# Nanobody replacements against a Sel1 repeat

The target is a Sel1 repeat from an endosymbiont of Ridgeia piscesae.

Target sequence: MGGTVFGREAGWEQDYPKAMALWRLSAEVGVASSQFMLAEMYRLGQGVEVDRVEAYAWYRLALGNGYKLAGDSLVELARSITAEERHKDILRLQDYRRRYKAR

Starting nanobody, numbered sequentially along the chain: QVQLVESGGGLVQAGGSLRLSCTASGRTSSLILMAWFRQAPGKEREFLATVLLSDGRTYYMDSVKGRFTISRDKGKNTVYLQMDSLKPEDTAVYYCTAVDIYKPGLLYWGQGTQVTVSS

Backbone model:
């Protein structure tokens, strides 16, 4: 387990792939805080490769579901958006709104 | 820190039932979900079910859906796994886990509780 750290007691570990799987399950059913966390993982490359288009979509869903910190993250993401990313952002969000109830 | 303590494991005959519990203590206010995994001898830990701490929604892997039920007691930071129609292949160490919204790659784990299902 790359990056796994067992605490001084066997009470915790760092395991981004397992954590990502759990965040994805809750994000896909519309939990705003989980959508925000999934977006953060895509933005930072935690458990997945960096993917700014995925991050954008999950931040937008989280904001639409009431997680207001996603708004600050979207502003920061927009400062570095490319024209290619802008186009993909629109398409990905349309798809995810249809699939994950954020509308 | 968060500490998780499982209980309720034991020996049971095939077809029987057990109820596992897991209590979270410590800095629990930022936990977002709790979940159950299991690890059979020689296998990797397998996710079974999760409950969202904000509203109680649940998710199950197909392998246990309909036989296992996860539930939560909000007043005691306790999560339960009701296991019915147990089979020998359910024999494993069962682990409770939790994730914190501020520590995205970190999973808290309990010490595990042994469940043994005999024919």
């Amino acid at each position: 387990m790359g990056g796994t750290v067992f605490g001084r007691e066997a009470g915790w570990e760092q395991d981004y792939p397992k954590a990502m799987a759990l965040w994805r399950l809750s994000a896909e059913v519309g939990v705003a805080s989980s959508q925000f966390m999934l977006a953060e993982m895509y933005r930072l490359g935690q458990g997945v490769e960096v993917d700014r288009v995925e991050a954008y979509a999950w931040y937008r869903l989280a904001l639409g579901n009431g997680y207001k910190l996603a708004g600050d993250s979207l502003v920061e993401l927009a400062r570095s958006i490319t024209a290619e990313e802008r186009h993909k952002d629109i398409l990905r969000l349309q798809d995810y709104r249809r699939r994950y109830k954020a509308r | 820190q968060v500490q998780l303590v499982e209980s309720g494991g034991g020996l049971v005959q095939a077809g029987g039932s057990l109820r596992l519990s897991c209590t979270a203590s410590g800095r629990t206010s930022s936990l977002i979900l709790m979940a159950w995994f299991r690890q059979a001898p020689g296998k990797e830990r397998e996710f079974l079910a999760t409950v969202l701490l904000s509203d109680g929604r649940t998710y199950y892997m197909d392998s246990v859906k309909g036989r296992f039920t996860i539930s939560r007691d909000k007043g005691k930071n306790t999560v339960y796994l009701q296991m019915d129609s147990l089979k020998p292949e359910d024999t494993a160490v069962y682990y409770c886990t939790a994730v914190d919204i501020y520590k995205p790659g970190l999973l808290y784990w309990g010490q595990g509780t042994q469940v043994t299902v005999s024919s």

All structures and outcomes here are computed predictions, and none has been tested by experiment.

## CDR2 and CDR1

Round 1. Is the Y59S variant predicted to out-bind the starting design?

Result: Yes, it is. In the binder's CDR2, Y59 lies against target L25, which the small serine only grazes. Losing hydrophobic contact does not explain a gain, though the bulky ring may fit poorly here. Y59S enters the baseline, the best design so far.

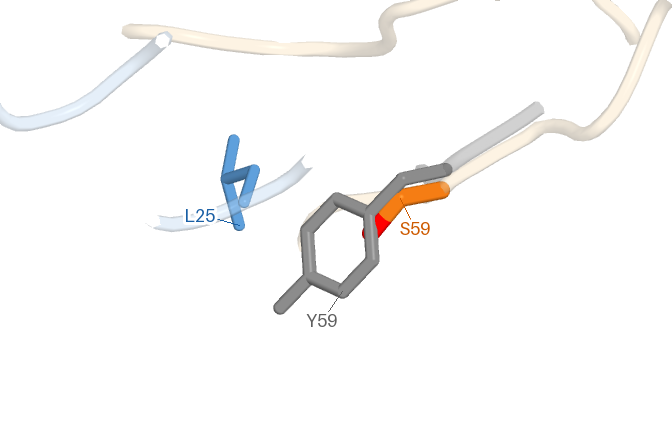
Y59S beside target L25, with the old side chain gray, the new one orange and target residues blue. The close-ups each come from a single predicted structure, whose polar contacts are dashed; the description keeps to bonds found in a majority of the models.

Round 2. Consider R57S. Does it raise, lower or preserve predicted binding?

Result: It lowers it. Binder R57, in CDR2, rests on target V29 and hydrogen bonds to its backbone. Serine merely brushes target V29 and R103, probably because it is too short. Elsewhere, binder L107 and W109 lose packing on target D15 and K18, respectively. R57 stays.

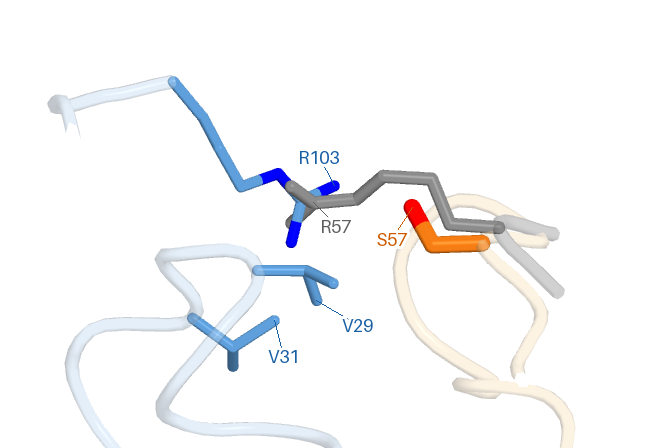
R57S with target V29, V31 and R103.

Round 3. Is R57L a gain-of-affinity replacement in the model?

Result: No, predicted affinity falls sharply. Arginine's contacts with target V29 give way to a complex that cannot be placed reliably. Leucine is hydrophobic like that valine, but its shorter, branched shape may be unsuitable. The baseline keeps R57.

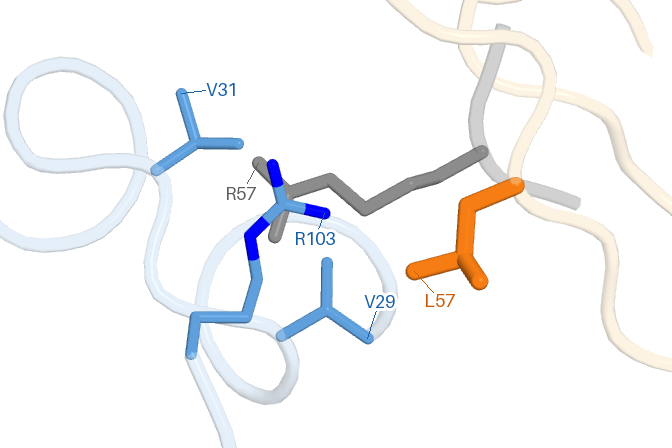
R57L shown with target V29, V31 and R103.

Round 4. Can the L33Y variant be expected to out-bind the baseline?

Result: No, it falls far short. Binder L33, in CDR1, sits against L22 on a target helix. With tyrosine, no dependable binding arrangement emerges. A large ring with a polar tip may crowd a spot that suits leucine, so L33 remains.

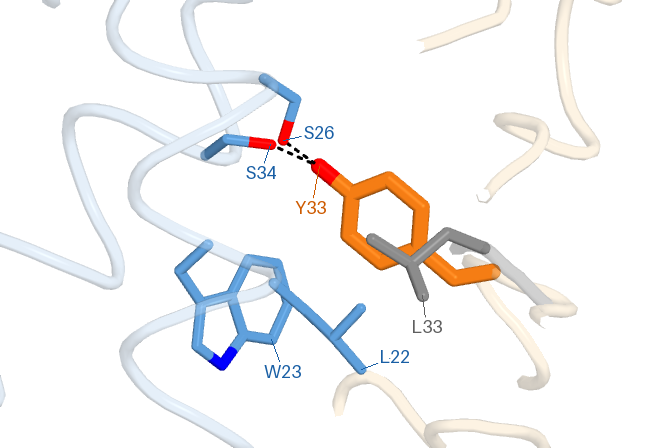
L33Y among target L22, W23, S26 and S34.

## CDR3 and the contact with target V29

Round 5. Consider V99P. Is binding predicted to rise, fall or hold steady?

Result: It rises. Valine and proline at this CDR3 position both pack against target L22 and W23. Further along the loop, binder P104 gains contact with target M41, while binder L107 loses target D15. Proline restricts the backbone, so it may steady a useful loop shape while keeping the hydrophobic contact. The baseline becomes Y59S+V99P.

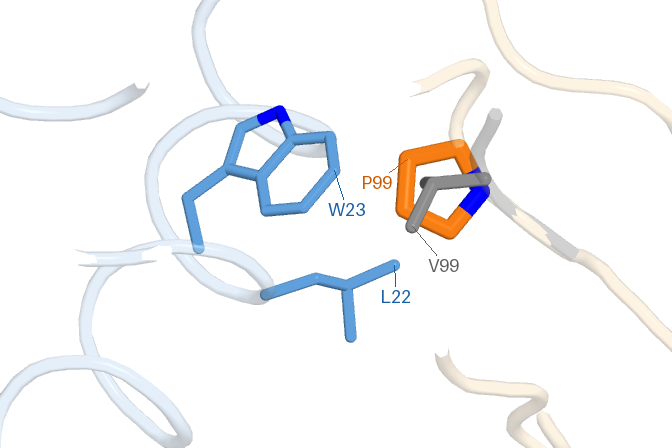
V99P next to target L22 and W23.

Round 6. Does K103R bring a predicted gain of affinity?

Result: No, it is essentially unchanged. Neither lysine nor arginine at this position in the binder's CDR3 keeps a consistent hold on the target in this round. Exchanging one long, positive side chain for another seems to matter little, and K103 is retained.

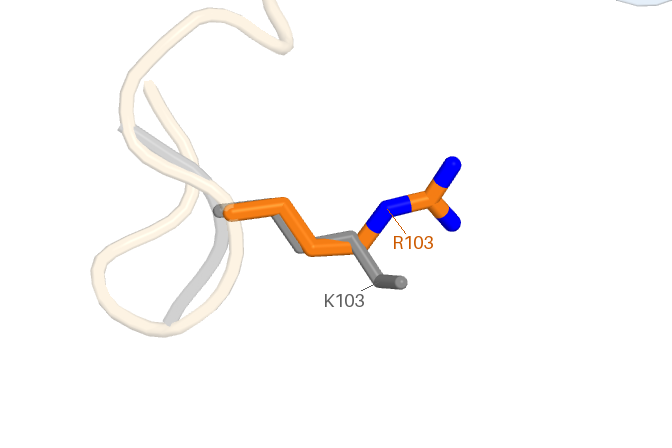
K103R on the binder, with no target residue near enough to draw.

Round 7. Can the R57M variant out-bind the baseline in the model?

Result: No, it ties. Methionine gives up arginine's hydrogen bond to the target V29 backbone but packs against target V29 and R103. Binder D55 also forms a salt bridge with target R103. The hydrogen bond thus looks replaceable. Together with serine and leucine, this suggests that position 57 needs a long, flexible side chain more than a charge. The baseline keeps R57.

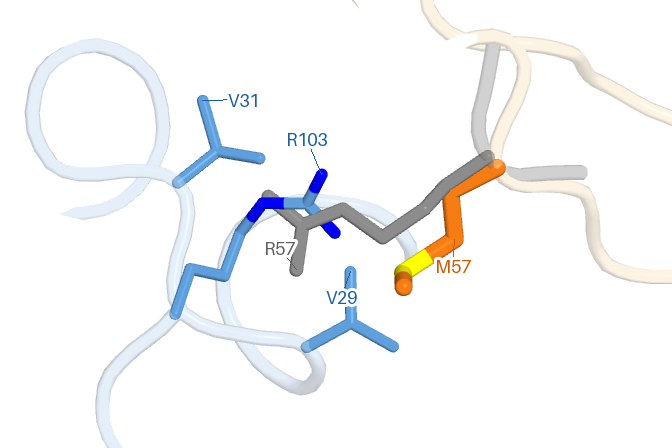
R57M alongside target V29, V31 and R103.

Round 8. Consider L106K. Does it raise, lower or preserve computed binding?

Result: It raises it. In CDR3, lysine lies against target W12 just as leucine does. Its carbon chain can cover the ring while its charged tip stays in water, which may suit this spot better.

The surrounding contacts also shift. Binder G105 and L107 lose backbone hydrogen bonds to target D15 and E13, respectively, and the G105 backbone bonds to target Q46 instead. Binder P104 gains target E40, while target L22 gains binder F37 and loses binder P99. The gain may owe as much to this resettling as to lysine itself. The baseline is now Y59S+V99P+L106K.

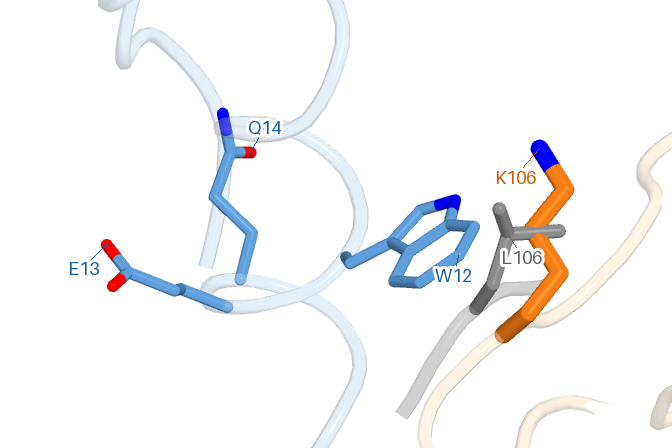
L106K with target W12, E13 and Q14.

## Along CDR3

Round 9. Is T97I predicted to be a gain-of-affinity replacement?

Result: No, it reduces affinity greatly. Binder T97, at the base of CDR3, skims target L22, but isoleucine finds no lasting contact. Binder A35 comes off target L22, the loop loses target E40 and Q46, and binder R45 approaches target K18, pairing two positive charges. The added bulk may disturb how the nanobody sits. T97 stays.

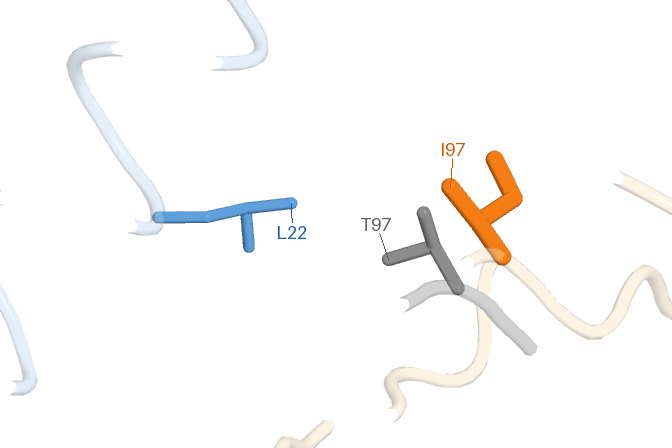
T97I near target L22.

Round 10. Is the Y102L variant expected to out-bind the baseline?

Result: No, it falls short. Neither side chain at this CDR3 position touches the target consistently, so direct contacts do not explain the drop. The loop regains its backbone bonds to target D15 and E13 but loses target E40 and Q46, and binder W109 loses a hydrogen bond to target D15. Tyrosine may support the loop's shape, and it is kept.

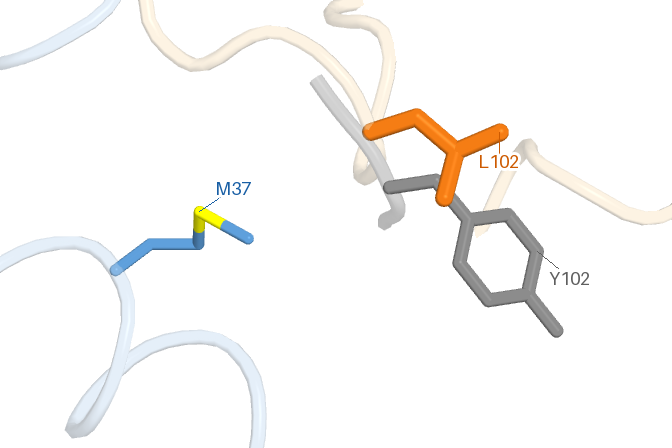
Y102L with target M37.

Round 11. Consider L107D. Is binding predicted to strengthen, weaken or stay level?

Result: It weakens greatly. Binder L107, in CDR3, nestles against target D15, K18 and A19. With aspartate the nanobody docks differently, and this residue meets target T4 and F6 and hydrogen bonds to the backbone of target V5. Losing leucine's hydrophobic bulk probably undoes the original fit, and a negative charge near target D15 may add to the problem. L107 remains.

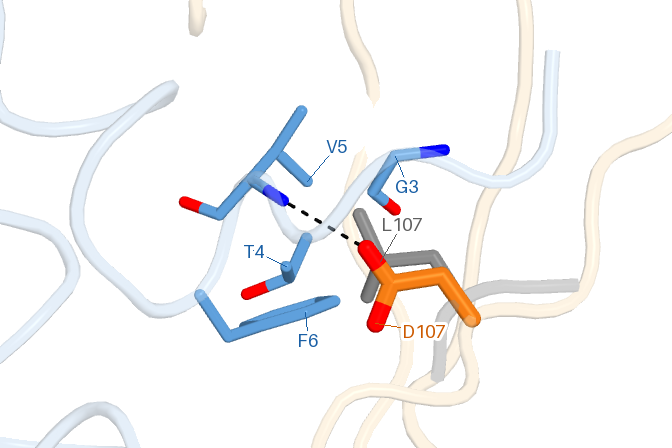
L107D with target G3, T4, V5 and F6, the old binder being overlaid on the new pose.

## The faces around target L25 and A19

Round 12. Is T50E a gain-of-affinity replacement by prediction?

Result: No, affinity is about the same. Binder T50, in CDR2, lightly touches target L22 and L25. Glutamate packs on target L25, and binder P99 regains target L22. The extra contact may be offset by the cost of placing a charge beside leucines. The baseline keeps T50.

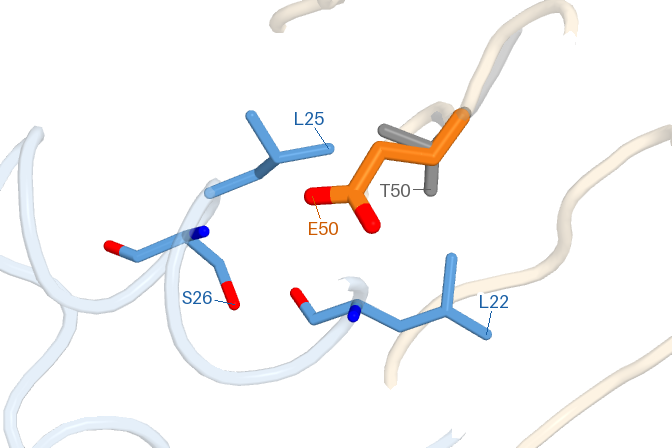
T50E beside target L22, L25 and S26.

Round 13. In the model, can the G105N variant out-bind the baseline?

Result: No, it falls well short. Binder G105, in CDR3, bonds through its backbone to target Q46. Asparagine instead hydrogen bonds to target Q14 and the D15 backbone and packs on target Q14 and Y16. Binder R45 even gains a salt bridge to target E13. However, binder F37 loses target L22, and binder P104 loses target E40. A side chain here seems to displace the loop at a cost that new bonds cannot repay. G105 stays.

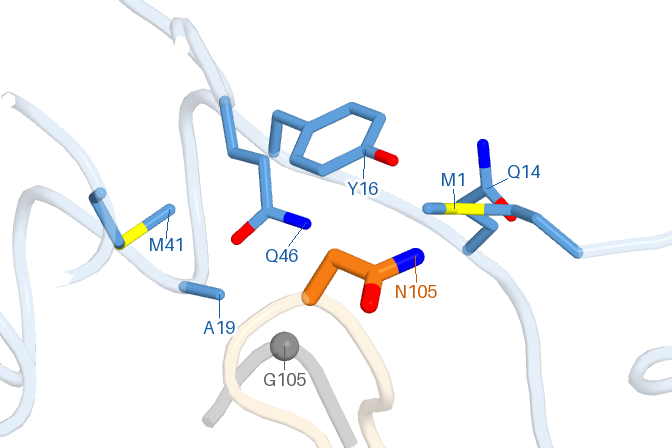
G105N among target residues including Q14, Y16 and Q46.

Round 14. Consider L107P. Does it raise, lower or preserve modelled binding?

Result: It lowers it sharply. Proline keeps leucine's contacts with target D15 and A19 but not target K18. Binder A35 and F47 come away from target L22, and binder P104 from target E40, although CDR2 gains packing on target L25 and S26. Proline probably fills less of this space and may also bend the loop unfavorably. L107 is retained.

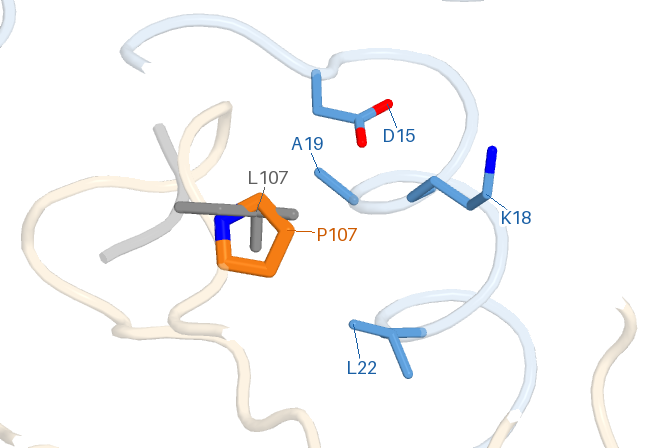
L107P with target D15, K18, A19 and L22.

Round 15. Does G105L give a computed gain of affinity?

Result: No, it brings a large loss. Leucine packs against target Y16, M41, Q46 and G47, but glycine's backbone bond to target Q46 disappears. Binder P104 again loses target E40, and binder W109 loses packing on target D15. Since polar and hydrophobic replacements both fare badly, the loop likely depends on glycine's small size or backbone freedom. The baseline keeps G105.

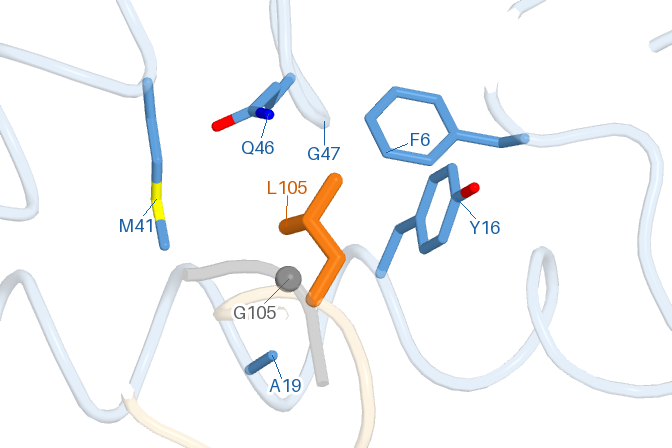
G105L among target residues including Y16, M41, Q46 and G47.

## CDR3 from target W23 to K18

Round 16. Is the D100E variant predicted to out-bind the baseline?

Result: No, it falls short. Binder D100 only grazes target W23 and M37, and glutamate grazes W23 alone. As with Y102L, the loop trades target E40 and Q46 for backbone bonds to target D15 and E13. The charge is unchanged, so the extra length may upset the loop's shape. D100 stays.

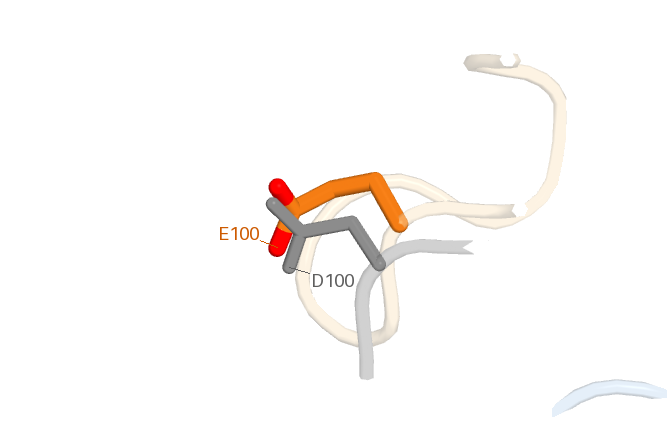
D100E on the binder, with no target residue close enough to show.

Round 17. Consider L107G. Does predicted binding rise, fall or hold?

Result: It falls steeply. Glycine removes the side chain that lies against target D15, K18 and A19, and the model finds no convincing placement for the nanobody. With the aspartate and proline variants, this points to leucine's hydrophobic bulk as an anchor. L107 is kept.

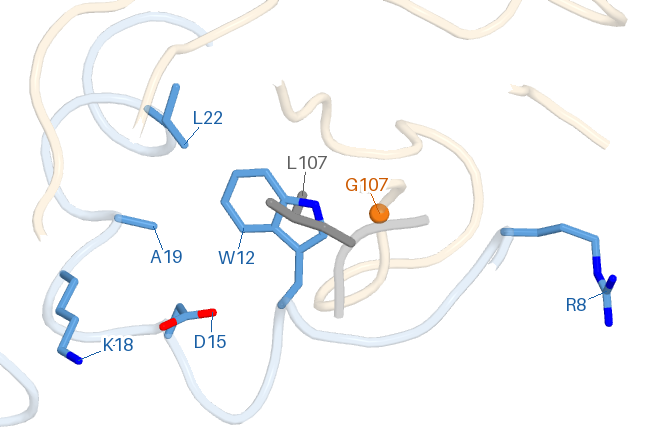
L107G with target residues including D15, K18, A19 and L22.

## The whole interface

The best design is Y59S+V99P+L106K. It is predicted to bind far better than the starting nanobody, with moderate confidence in the modelled interface.

Final sequence: QVQLVESGGGLVQAGGSLRLSCTASGRTSSLILMAWFRQAPGKEREFLATVLLSDGRTSYMDSVKGRFTISRDKGKNTVYLQMDSLKPEDTAVYYCTAPDIYKPGKLYWGQGTQVTVSS

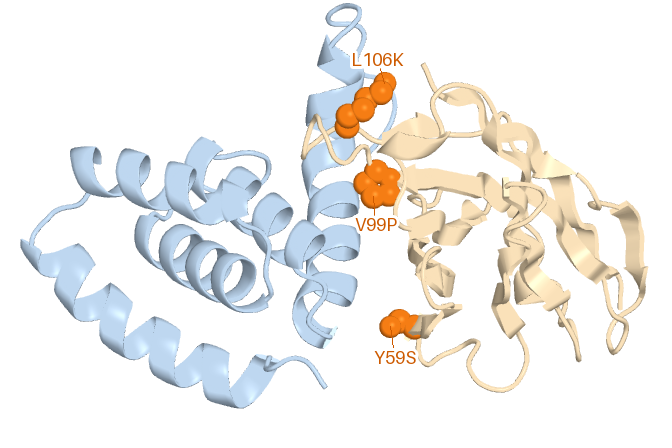
The final complex, with the target pale blue, the binder pale orange and the side chains that differ from the start as orange spheres.

What does this target want from a binder?

The predictions favor hydrophobic cover for the helix bearing target L22, W23 and L25, supplied by binder I32, L33, A35, F37, F47 and P99. Binder I101 and P104 cover target M37, while L107 and W109 lie against target D15 and K18. Of these positions, only 33, 99 and 107 are tested directly. Leucine is preferred at 33 and 107, and proline at 99.

Around that core, the predictions favor a long, flexible arginine or methionine at binder position 57 to reach target V29, serine over tyrosine at 59, and lysine at 106 against target W12. They also favor keeping binder G105, T97, D100 and Y102, which appear to shape CDR3 despite little or no side-chain contact with the target.

The changes they disfavor are a bulky ring at binder position 33, a shorter side chain at 57, added bulk at 97 or 105, and a smaller or acidic residue at 107. In these models, extra contacts at one residue are a poor trade when they come with CDR3 slipping away from target E40 and Q46.